User: The target is the Class II aldolase/adducin N-terminal domain-containing protein from Flavobacterium.

Target sequence: MYNLHYHIYQLPQPDIHKKGWYSFCLFNDTSGKSALLLLDASSVEIPKGLNEGIVFSVQEDQLPNQVKESLKKYPLFYQNGHGPFVLGAAQQSDVKKLFEKIGSQINTSYIYKDYLLANFALQLIHFGIKHFVLANAL

Starting minibinder: SDEKIEYYMEALQEVLEKEEEAEEQGGSKEERKKLFKTIDYLYGKIFGENEDEDFEIDEDFNLIEV

Modelled complex:
């Protein structure tokens, strides 16, 4: 039920993002399109208008240091002026599947649950780099 | 490289799901130990905890020396 290293929230909620945590928000924008928002561990600030959606949060010490150093190089985080990223139909399907898998694992008693949740967090990060950073470089 | 990390992330998800099913269905201790070894290898490659030599992974998720 409660996981000290990982949380998932349905919006709206108070305190959806905490300093020391990375957050990944899947929500619908004002036009009804799905969007992905990444929140950096350095600030509690969130954008206005997050009324419906799902937030997955990961304590920053669950990510490898080399990943965290890499993340500083990519324009992914709201607090650095990036996103939200509007998703195409295929991207929306992929991200929704990841969030469904995260949600199905948060309440399990599986002995390697934390490994699986850490791996899902990395998949979301890699998705963002691949589709919103590297795709624009070509 | 990003392609190698993507491979490791997908492989780790698959082996974890296989091990979870084996735990639920009472798989043998010997078979589960092989899966645990592969899980630890993949986790270490992704998260940098174990920088062991490279292995290949067969279709049953066993580690094979290269």
């Amino acid at each position: 039920m409660y996981n000290l290293h990982y949380h998932i929230y349905q919006l709206p909620q108070p305190d959806i993002h905490k300093k020391g945590w990375y957050s990944f928000c899947l929500f619908n924008d004002t036009s009804g399109k799905s969007a992905l928002l990444l929140l950096d561990a350095s600030s509690v600030e969130i954008p206005k208008g997050l009324n419906e959606g799902i937030v997955f949060s990961v304590q920053e010490d669950q990510l490898p240091n080399q990943v965290k150093e890499s993340l500083k190089k990519y324009p992914l985080f709201y607090q650095n002026g990036h996103g939200p990223f509007v998703l195409g139909a295929a991207q929306q399907s992929d991200v929704k599947k990841l969030f469904e898998k995260i949600g199905s694992q948060i309440n399990t008693s599986y002995i390697y649950k934390d490994y699986l949740l850490a791996n899902f967090a990395l998949q979301l990060i890699h998705f963002g780099i691949k589709h919103f950073v590297l795709a624009n470089a070509l | 490289s990003d392609e190698k990390i993507e491979y490791y992330m997908e492989a780790l998800q698959e082996v974890l799901e296989k091990e979870e099913e084996a735990e639920e269905q009472g798989g043998s201790k010997e078979e589960r130990k092989k899966l645990f070894k592969t899980i630890d290898y993949l986790y270490g490659k992704i998260f940098g905890e174990n920088e062991d030599e490279d292995f290949e992974i067969d279709e049953d998720f066993n580690l094979i020396e290269v």

All structures and effects on binding here are computed estimates, untested by experiment.

What does the first step, Glu19Trp + Ile46His in the binder, do?

Reply: Predicted binding is greatly reduced. In the starting binder, Glu19 on helix 1 hydrogen-bonds to target Tyr110, while Ile46 on helix 2 grazes target Asn119 and Leu122. The variant cannot be placed reliably, so its contacts are unknown, though tryptophan may be too bulky here. The starting design remains the current lead, the base for the next step.

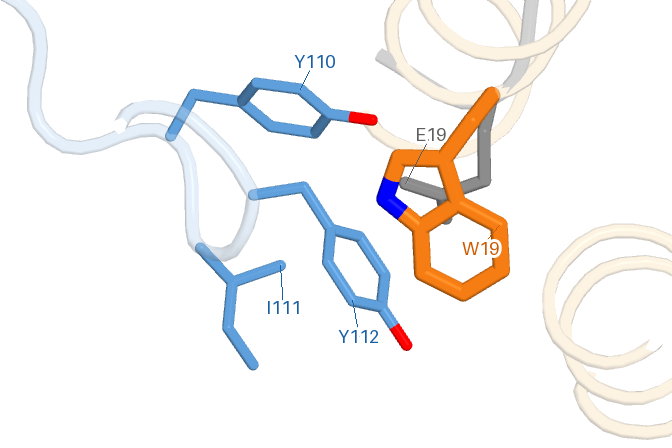
Glu19Trp is overlaid on the earlier pose near target Tyr110, Ile111 and Tyr112, with the old side chain gray, the new one orange and target residues blue. The close-ups each come from a single predicted structure, whose polar contacts are dashed; some don't hold up in repeat predictions, and the text doesn't count them.

User: What about Leu16Met + Glu23Met?

Reply: Predicted affinity falls sharply. On helix 1, Leu16 nestles among target Tyr110, Tyr112, Tyr115 and Leu116, whereas Glu23 only skims target Tyr110 and Ile111. No dependable pose emerges. Flexible methionine may fill that aromatic patch less well than branched leucine, but the two replacements cannot be judged separately.

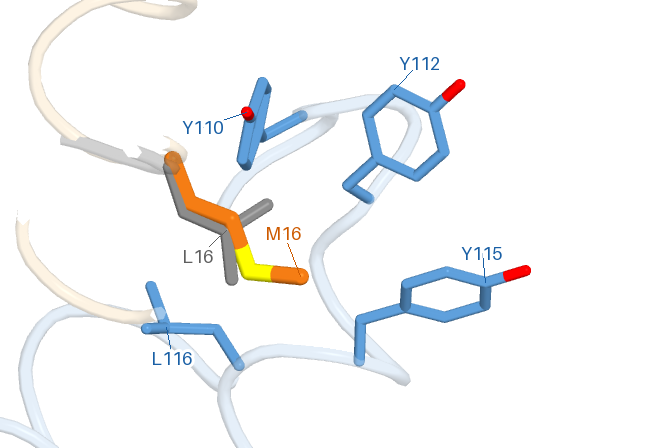
Leu16Met is overlaid on the earlier pose among target Tyr110, Tyr112, Tyr115 and Leu116.

User: How does Leu16Tyr + Glu20Ala fare?

Reply: The modelled interaction gets much weaker. The binder's Glu20, on helix 1, hydrogen-bonds to target Gln105 and leans against target Tyr110. Alanine's side chain cannot make that bond, and tyrosine may crowd the space leucine occupies, although the variant's placement is too uncertain to tell.

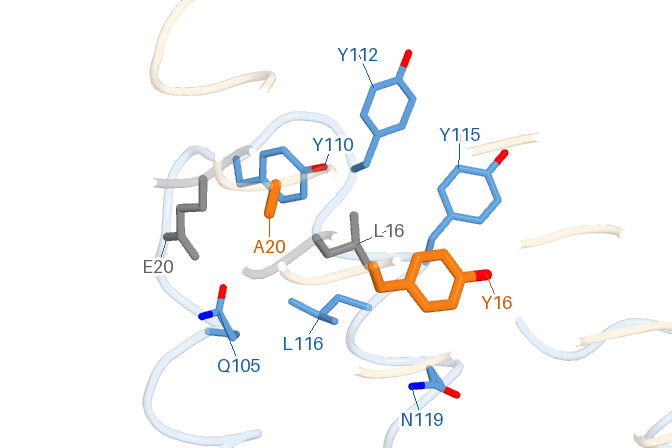
Leu16Tyr + Glu20Ala is shown with target Gln105, Tyr110, Tyr112 and Tyr115.

User: And Leu16Asp + Asp40Phe?

Reply: The predicted effect is strongly negative, with no reliable pose. Aspartate at binder position 16 would bring a charge into a hydrophobic patch, which is usually costly. Asp40 on helix 2 only brushes target Tyr112 and Tyr115, and a ring there does not rescue the pair.

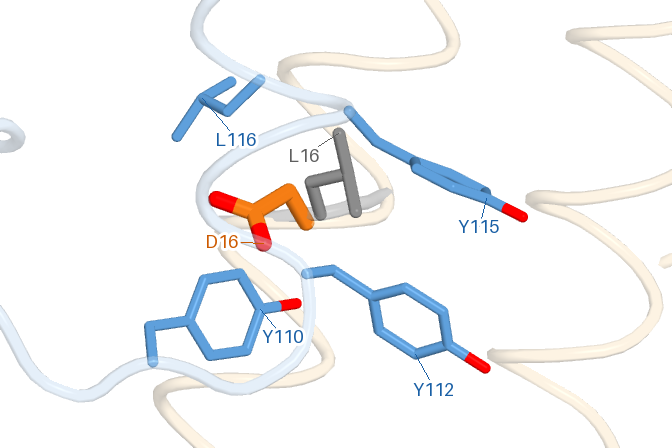
Leu16Asp is superimposed on the earlier pose beside target Tyr110, Tyr112, Tyr115 and Leu116.

User: What happens with Asp40Met + Gly48Gln?

Reply: Predicted binding is reduced. Both binder positions are peripheral, with Gly48 in a loop just reaching target Gln66. These light contacts do not explain the loss, and the new ones are unresolved. The loop may need glycine's backbone freedom.

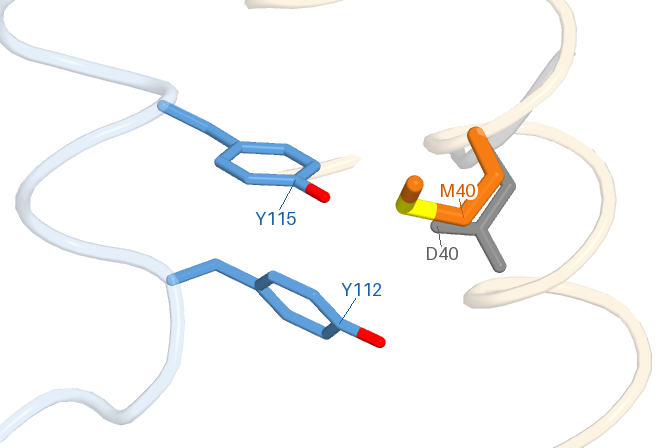
Asp40Met is overlaid on the earlier pose near target Tyr112 and Tyr115.

User: What does Leu12Arg + Leu16Met give?

Reply: Predicted affinity falls steeply. Leu12 on helix 1 rests against target Asn119, one turn from the binder's Leu16. A long, charged arginine beside a flexible methionine could disrupt this nonpolar stripe, but there is no trustworthy pose to confirm it.

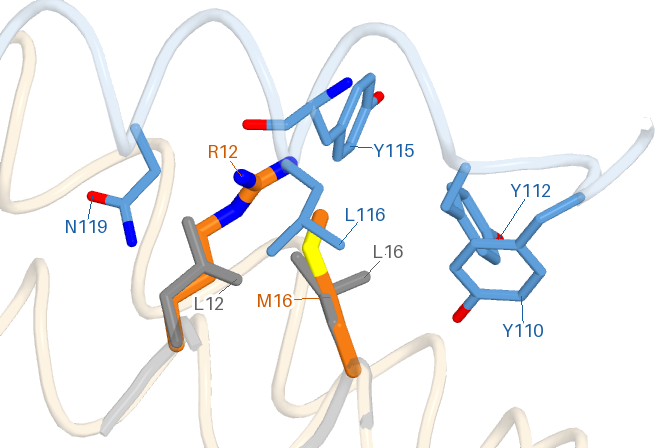
Leu12Arg + Leu16Met is laid over the earlier pose near target Tyr110, Tyr115 and Asn119.

User: How about Met9Asp + Tyr43Arg?

Reply: The modelled interaction becomes far weaker, and its geometry is unclear. Met9 on helix 1 lies against target Leu122, Gln123 and His126, with a backbone hydrogen bond to target Asn119. Tyr43 on helix 2 meets target Tyr115. Charged residues at both sites probably sacrifice packing on both helices.

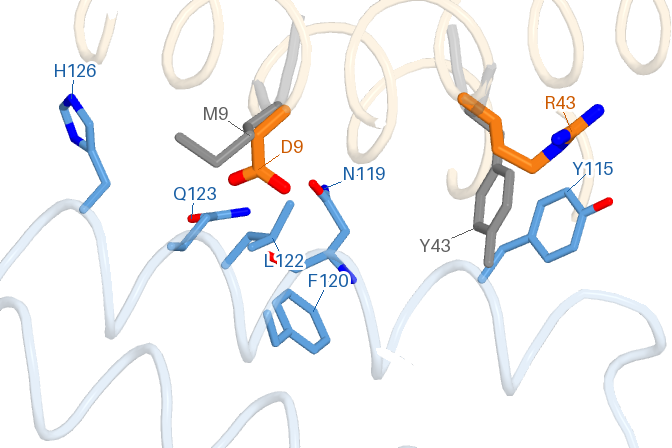
Met9Asp + Tyr43Arg is overlaid on the earlier pose with target Tyr115, Leu122, Gln123 and His126.

User: What follows from Leu12Gln + Leu16Ser?

Reply: The predicted effect is negative. Both binder leucines become polar, and serine is probably too short to fill the space among the target's tyrosines. With no settled pose, lost hydrophobic contact is only a likely explanation.

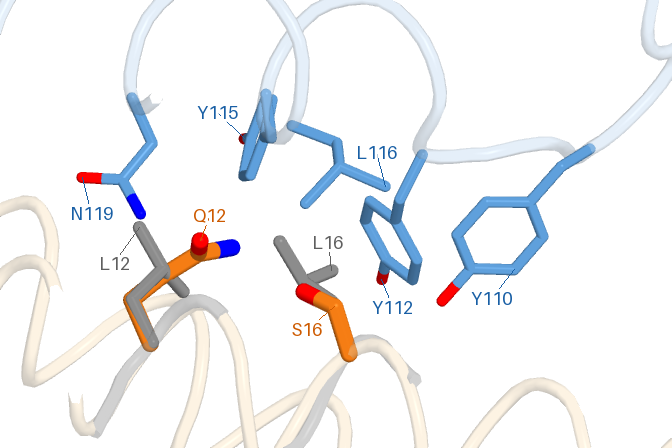
Leu12Gln + Leu16Ser is set on the earlier pose beside target Tyr110, Tyr115 and Asn119.

User: And Glu19Gln + Phe47Pro?

Reply: Predicted binding is heavily reduced, leaving the placement uncertain. Phe47 on helix 2 fits against target Pro64, Ala118 and Leu122. Proline removes that aromatic ring and may distort the helix. Glutamine could still hydrogen-bond to target Tyr110, but its own effect is not isolated.

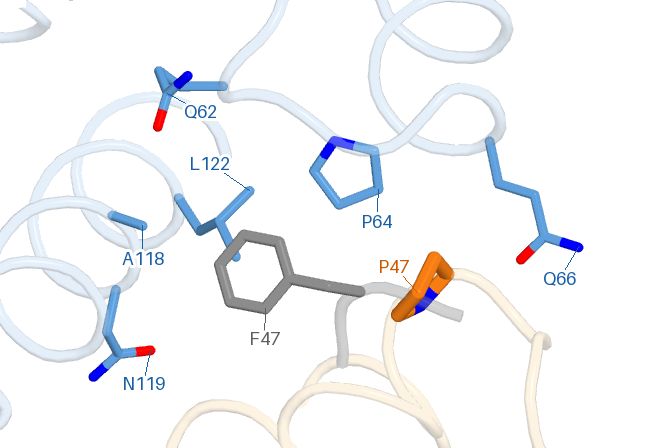
Phe47Pro is shown with target Pro64, Ala118 and Leu122.

User: What comes of Leu16Ala + Phe47Glu?

Reply: Predicted affinity falls. Alanine offers the target's tyrosines little surface, while glutamate would put a charge beside nonpolar target Pro64, Ala118 and Leu122. Both hydrophobic contacts plausibly suffer, though no clear arrangement is predicted.

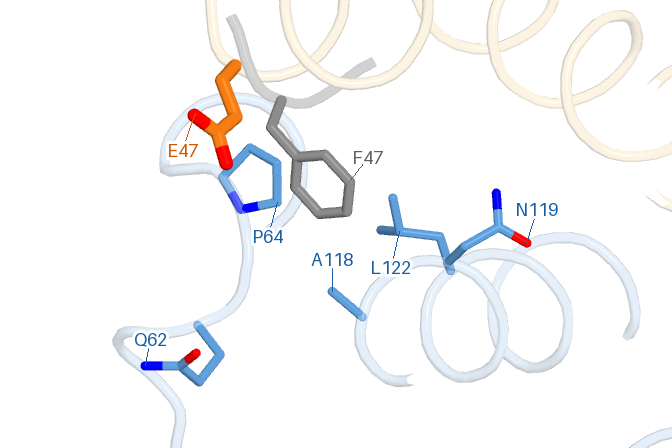
Phe47Glu appears beside target Gln62, Pro64, Ala118 and Leu122.

User: How does Leu16Met + Glu17Leu compare?

Reply: The modelled interaction is much weaker and lacks a dependable pose. Glu17 on helix 1 lightly touches target Lys101, and leucine removes any charge attraction there. Every pair containing Leu16Met has fared badly, which casts suspicion on that replacement without isolating it.

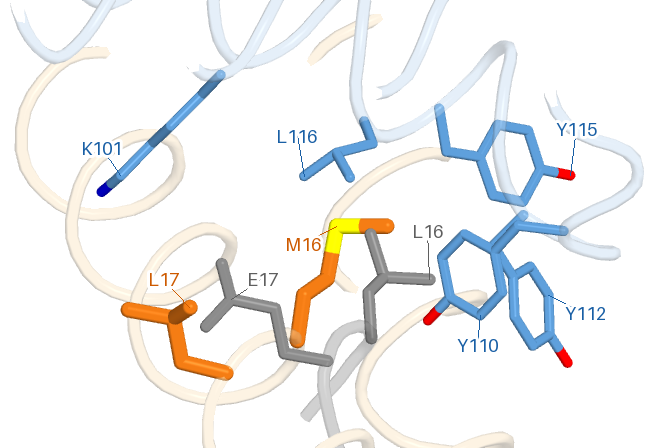
Leu16Met + Glu17Leu is drawn with target Lys101, Tyr110 and Tyr115.

User: What about Glu19Ile + Asp40Ser?

Reply: There is a large negative predicted effect. Isoleucine cannot reproduce the side-chain hydrogen bond to target Tyr110, and serine offers little to target Tyr112 and Tyr115. The missing bond may matter, but the variant's contacts cannot be established.

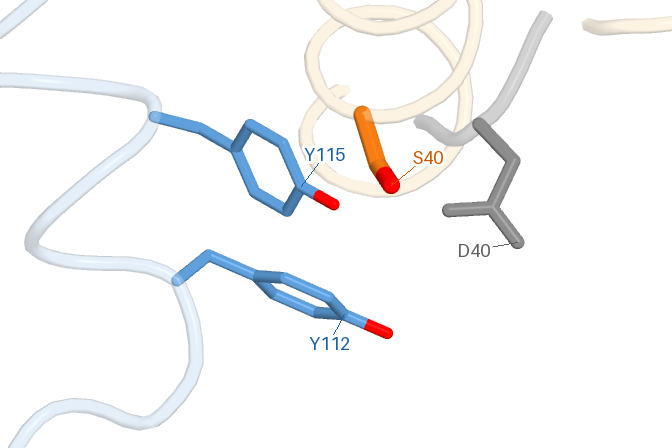
Asp40Ser is shown near target Tyr112 and Tyr115.

User: And Gln13Phe + Leu16Phe?

Reply: Predicted binding is reduced, so the starting design is still the current lead. Gln13 on helix 1 lies against target Phe120 and hydrogen-bonds to target Gln123. Phenylalanine cannot make that bond, and the added rings may fit poorly, although the pose is too doubtful to show it.

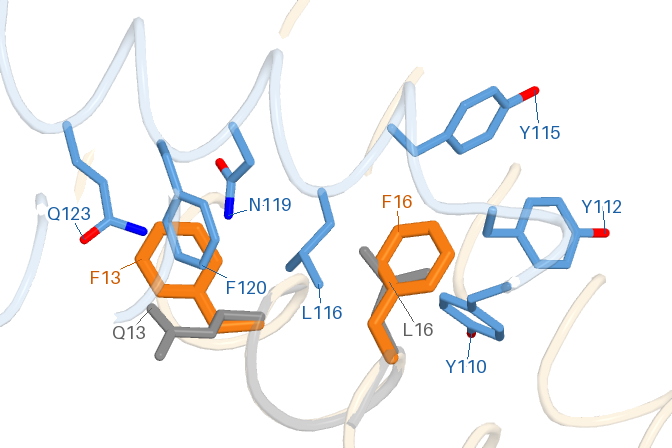
Gln13Phe + Leu16Phe is overlaid on the earlier pose near target Tyr110, Phe120 and Gln123.

User: What does Glu6Gln + Tyr43Phe do?

Reply: Predicted affinity rises greatly, and both replacements are carried into the current lead. Glu6 on helix 1 touches target His126 and forms a salt bridge with target Lys130, whereas Gln6 has no lasting contact. The binder's Phe43 keeps target Tyr115 and adds target Tyr2. Dropping the hydroxyl may let the ring settle between them without burying a polar group. Neither replacement can take sole credit, but the salt bridge appears dispensable in this combination.

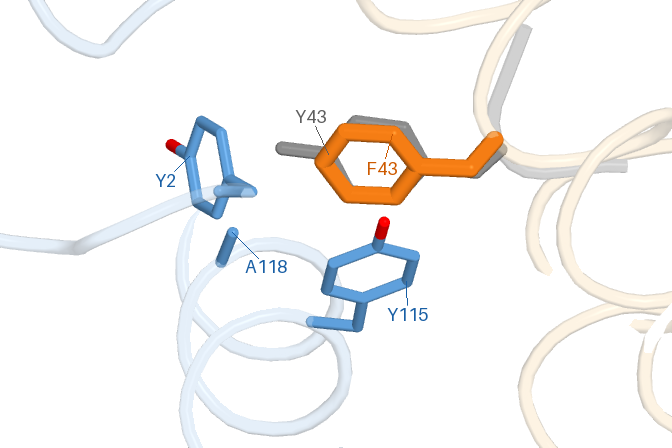
Tyr43Phe is shown with target Tyr2, Tyr115 and Ala118.

User: How does Met9Glu + Phe43Leu fare?

Reply: The modelled interaction gets far weaker than the current lead's. The binder's Glu9 retains target Asn119 and Leu122 and hydrogen-bonds to target His126, but loses methionine's packing against target Gln123 and His126. Its Leu43 keeps target Tyr115 while trading target Tyr2 for Tyr112.

Elsewhere, binder Leu16 and Ile39 lose target Tyr115, and binder Glu20 loses a backbone hydrogen bond to target Tyr110. New contacts from binder Gln6 to target His126 and binder Phe47 to target Tyr115 apparently do not compensate.

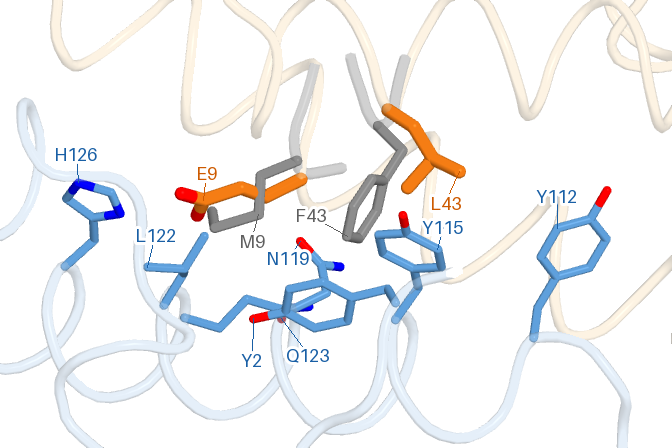
Met9Glu + Phe43Leu appears with target Tyr2, Tyr115, Leu122 and His126.

User: What about Met9Phe + Ile46Val?

Reply: Predicted binding is sharply reduced, with no credible placement. Binder Met9 lies against target Leu122, which binder Ile46 also grazes. A rigid ring may not fit where methionine can bend, and the shorter valine may withdraw from the same surface.

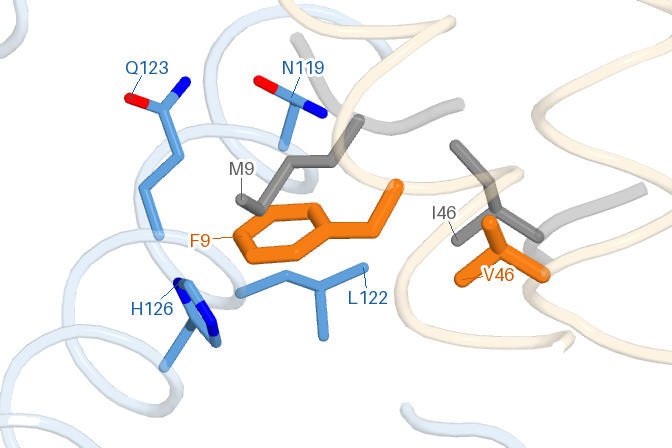
Met9Phe + Ile46Val is drawn beside target Asn119, Leu122, Gln123 and His126.

User: And Ile5Leu + Glu19Leu?

Reply: The predicted effect is strongly negative. In the current lead, Ile5 on helix 1 contacts target Gln66, but Leu5 finds no stable partner. Binder Leu19 lies against target Tyr110 and Tyr112, giving up the hydrogen bond to the former. Binder Ile39 loses target Tyr112, while binder Gln6 gains packing and a hydrogen bond with target His126. Position 19 may need a polar group, though either replacement could be responsible.

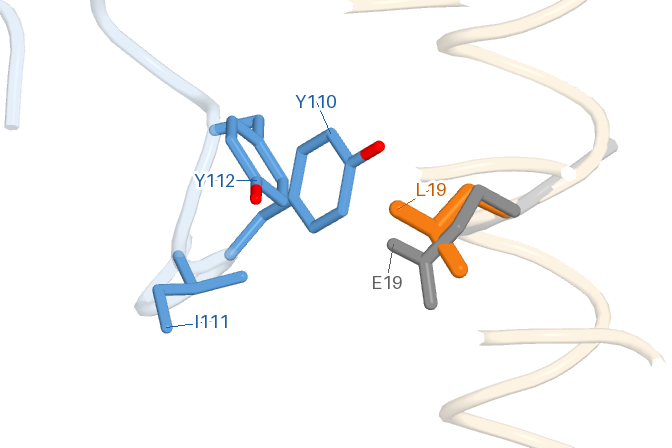
Glu19Leu is shown with target Tyr110, Ile111 and Tyr112.

User: What happens with Glu17Asp + Phe47Leu?

Reply: Predicted affinity falls a long way. The current lead's Glu17 forms a salt bridge with target Lys101, which the shorter aspartate may struggle to reach. Leucine may also underfill the site at target Pro64, Ala118 and Leu122. Both ideas are inferences, since the pose is unresolved.

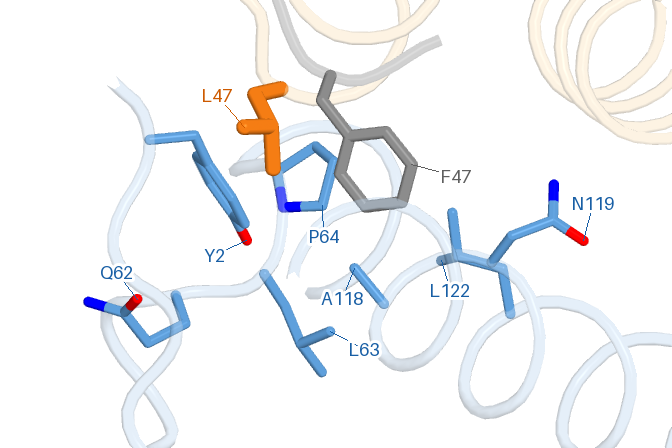
Phe47Leu appears among target Tyr2, Pro64, Ala118 and Leu122.

User: What does Glu19Asp + Glu20Gln give?

Reply: Predicted binding is improved, and both replacements join the current lead. Binder Asp19 keeps the hydrogen bond to target Tyr110 and now also lies against that ring and target Tyr112. Binder Gln20 stays against target Tyr110, exchanging a backbone hydrogen bond to it for a hydrogen bond to target Gln105.

Nearby, binder Leu16 gains packing with target Tyr110, and binder Glu23 meets target Ile111 and hydrogen-bonds to its backbone. Binder Leu16 and Ile39 both lose target Tyr112. Together, the replacements seem to seat helix 1 more snugly along this target loop.

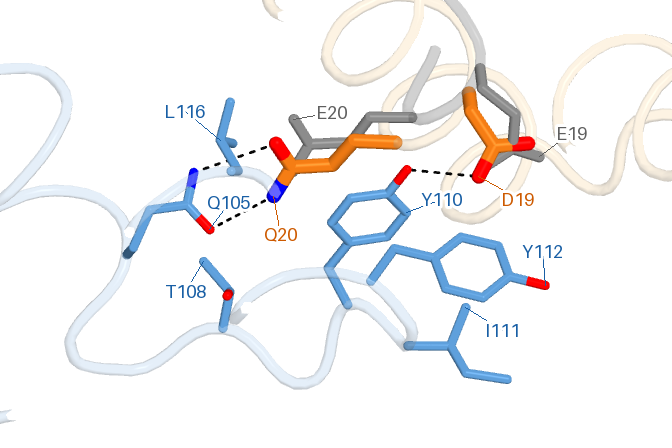
Glu19Asp + Glu20Gln is shown with target Gln105, Tyr110, Ile111 and Tyr112.

User: Which design is best overall, and what does this target want from a binder?

Reply: The best carries Glu6Gln + Glu19Asp + Glu20Gln + Tyr43Phe. Its predicted binding is greatly improved over the start, and its interface is modelled with confidence.

Final sequence: SDEKIQYYMEALQEVLEKDQEAEEQGGSKEERKKLFKTIDYLFGKIFGENEDEDFEIDEDFNLIEV

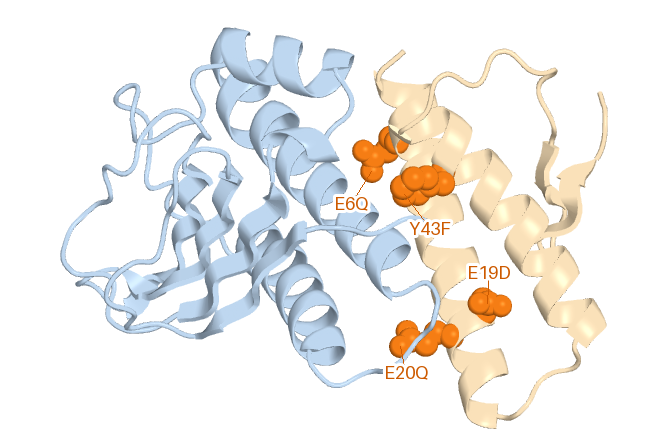
The whole final complex has the target in pale blue and the binder in pale orange, with side chains that differ from the start as orange spheres.

The predictions favor a hydrophobic core spanning both binder helices, although paired replacements leave individual preferences tentative. Helix 1 supplies flexible Met9 against target Leu122 and His126, Leu12 against target Asn119, and Leu16 among target Tyr110, Tyr115 and Leu116. Helix 2 gathers Phe36, Ile39 and Phe43 around target Tyr115, with Phe47 against target Pro64, Ala118 and Leu122.

Around that core, they favor polar partners: binder Gln13 for target Gln123, Glu17 for target Lys101, Asp19 for target Tyr110, Gln20 for target Gln105, and Glu23 for the backbone of target Ile111.

For the binder, the predictions argue against charges in the core, replacing Leu16, nonpolar residues at position 19, and giving up the aromatic rings at positions 43 and 47.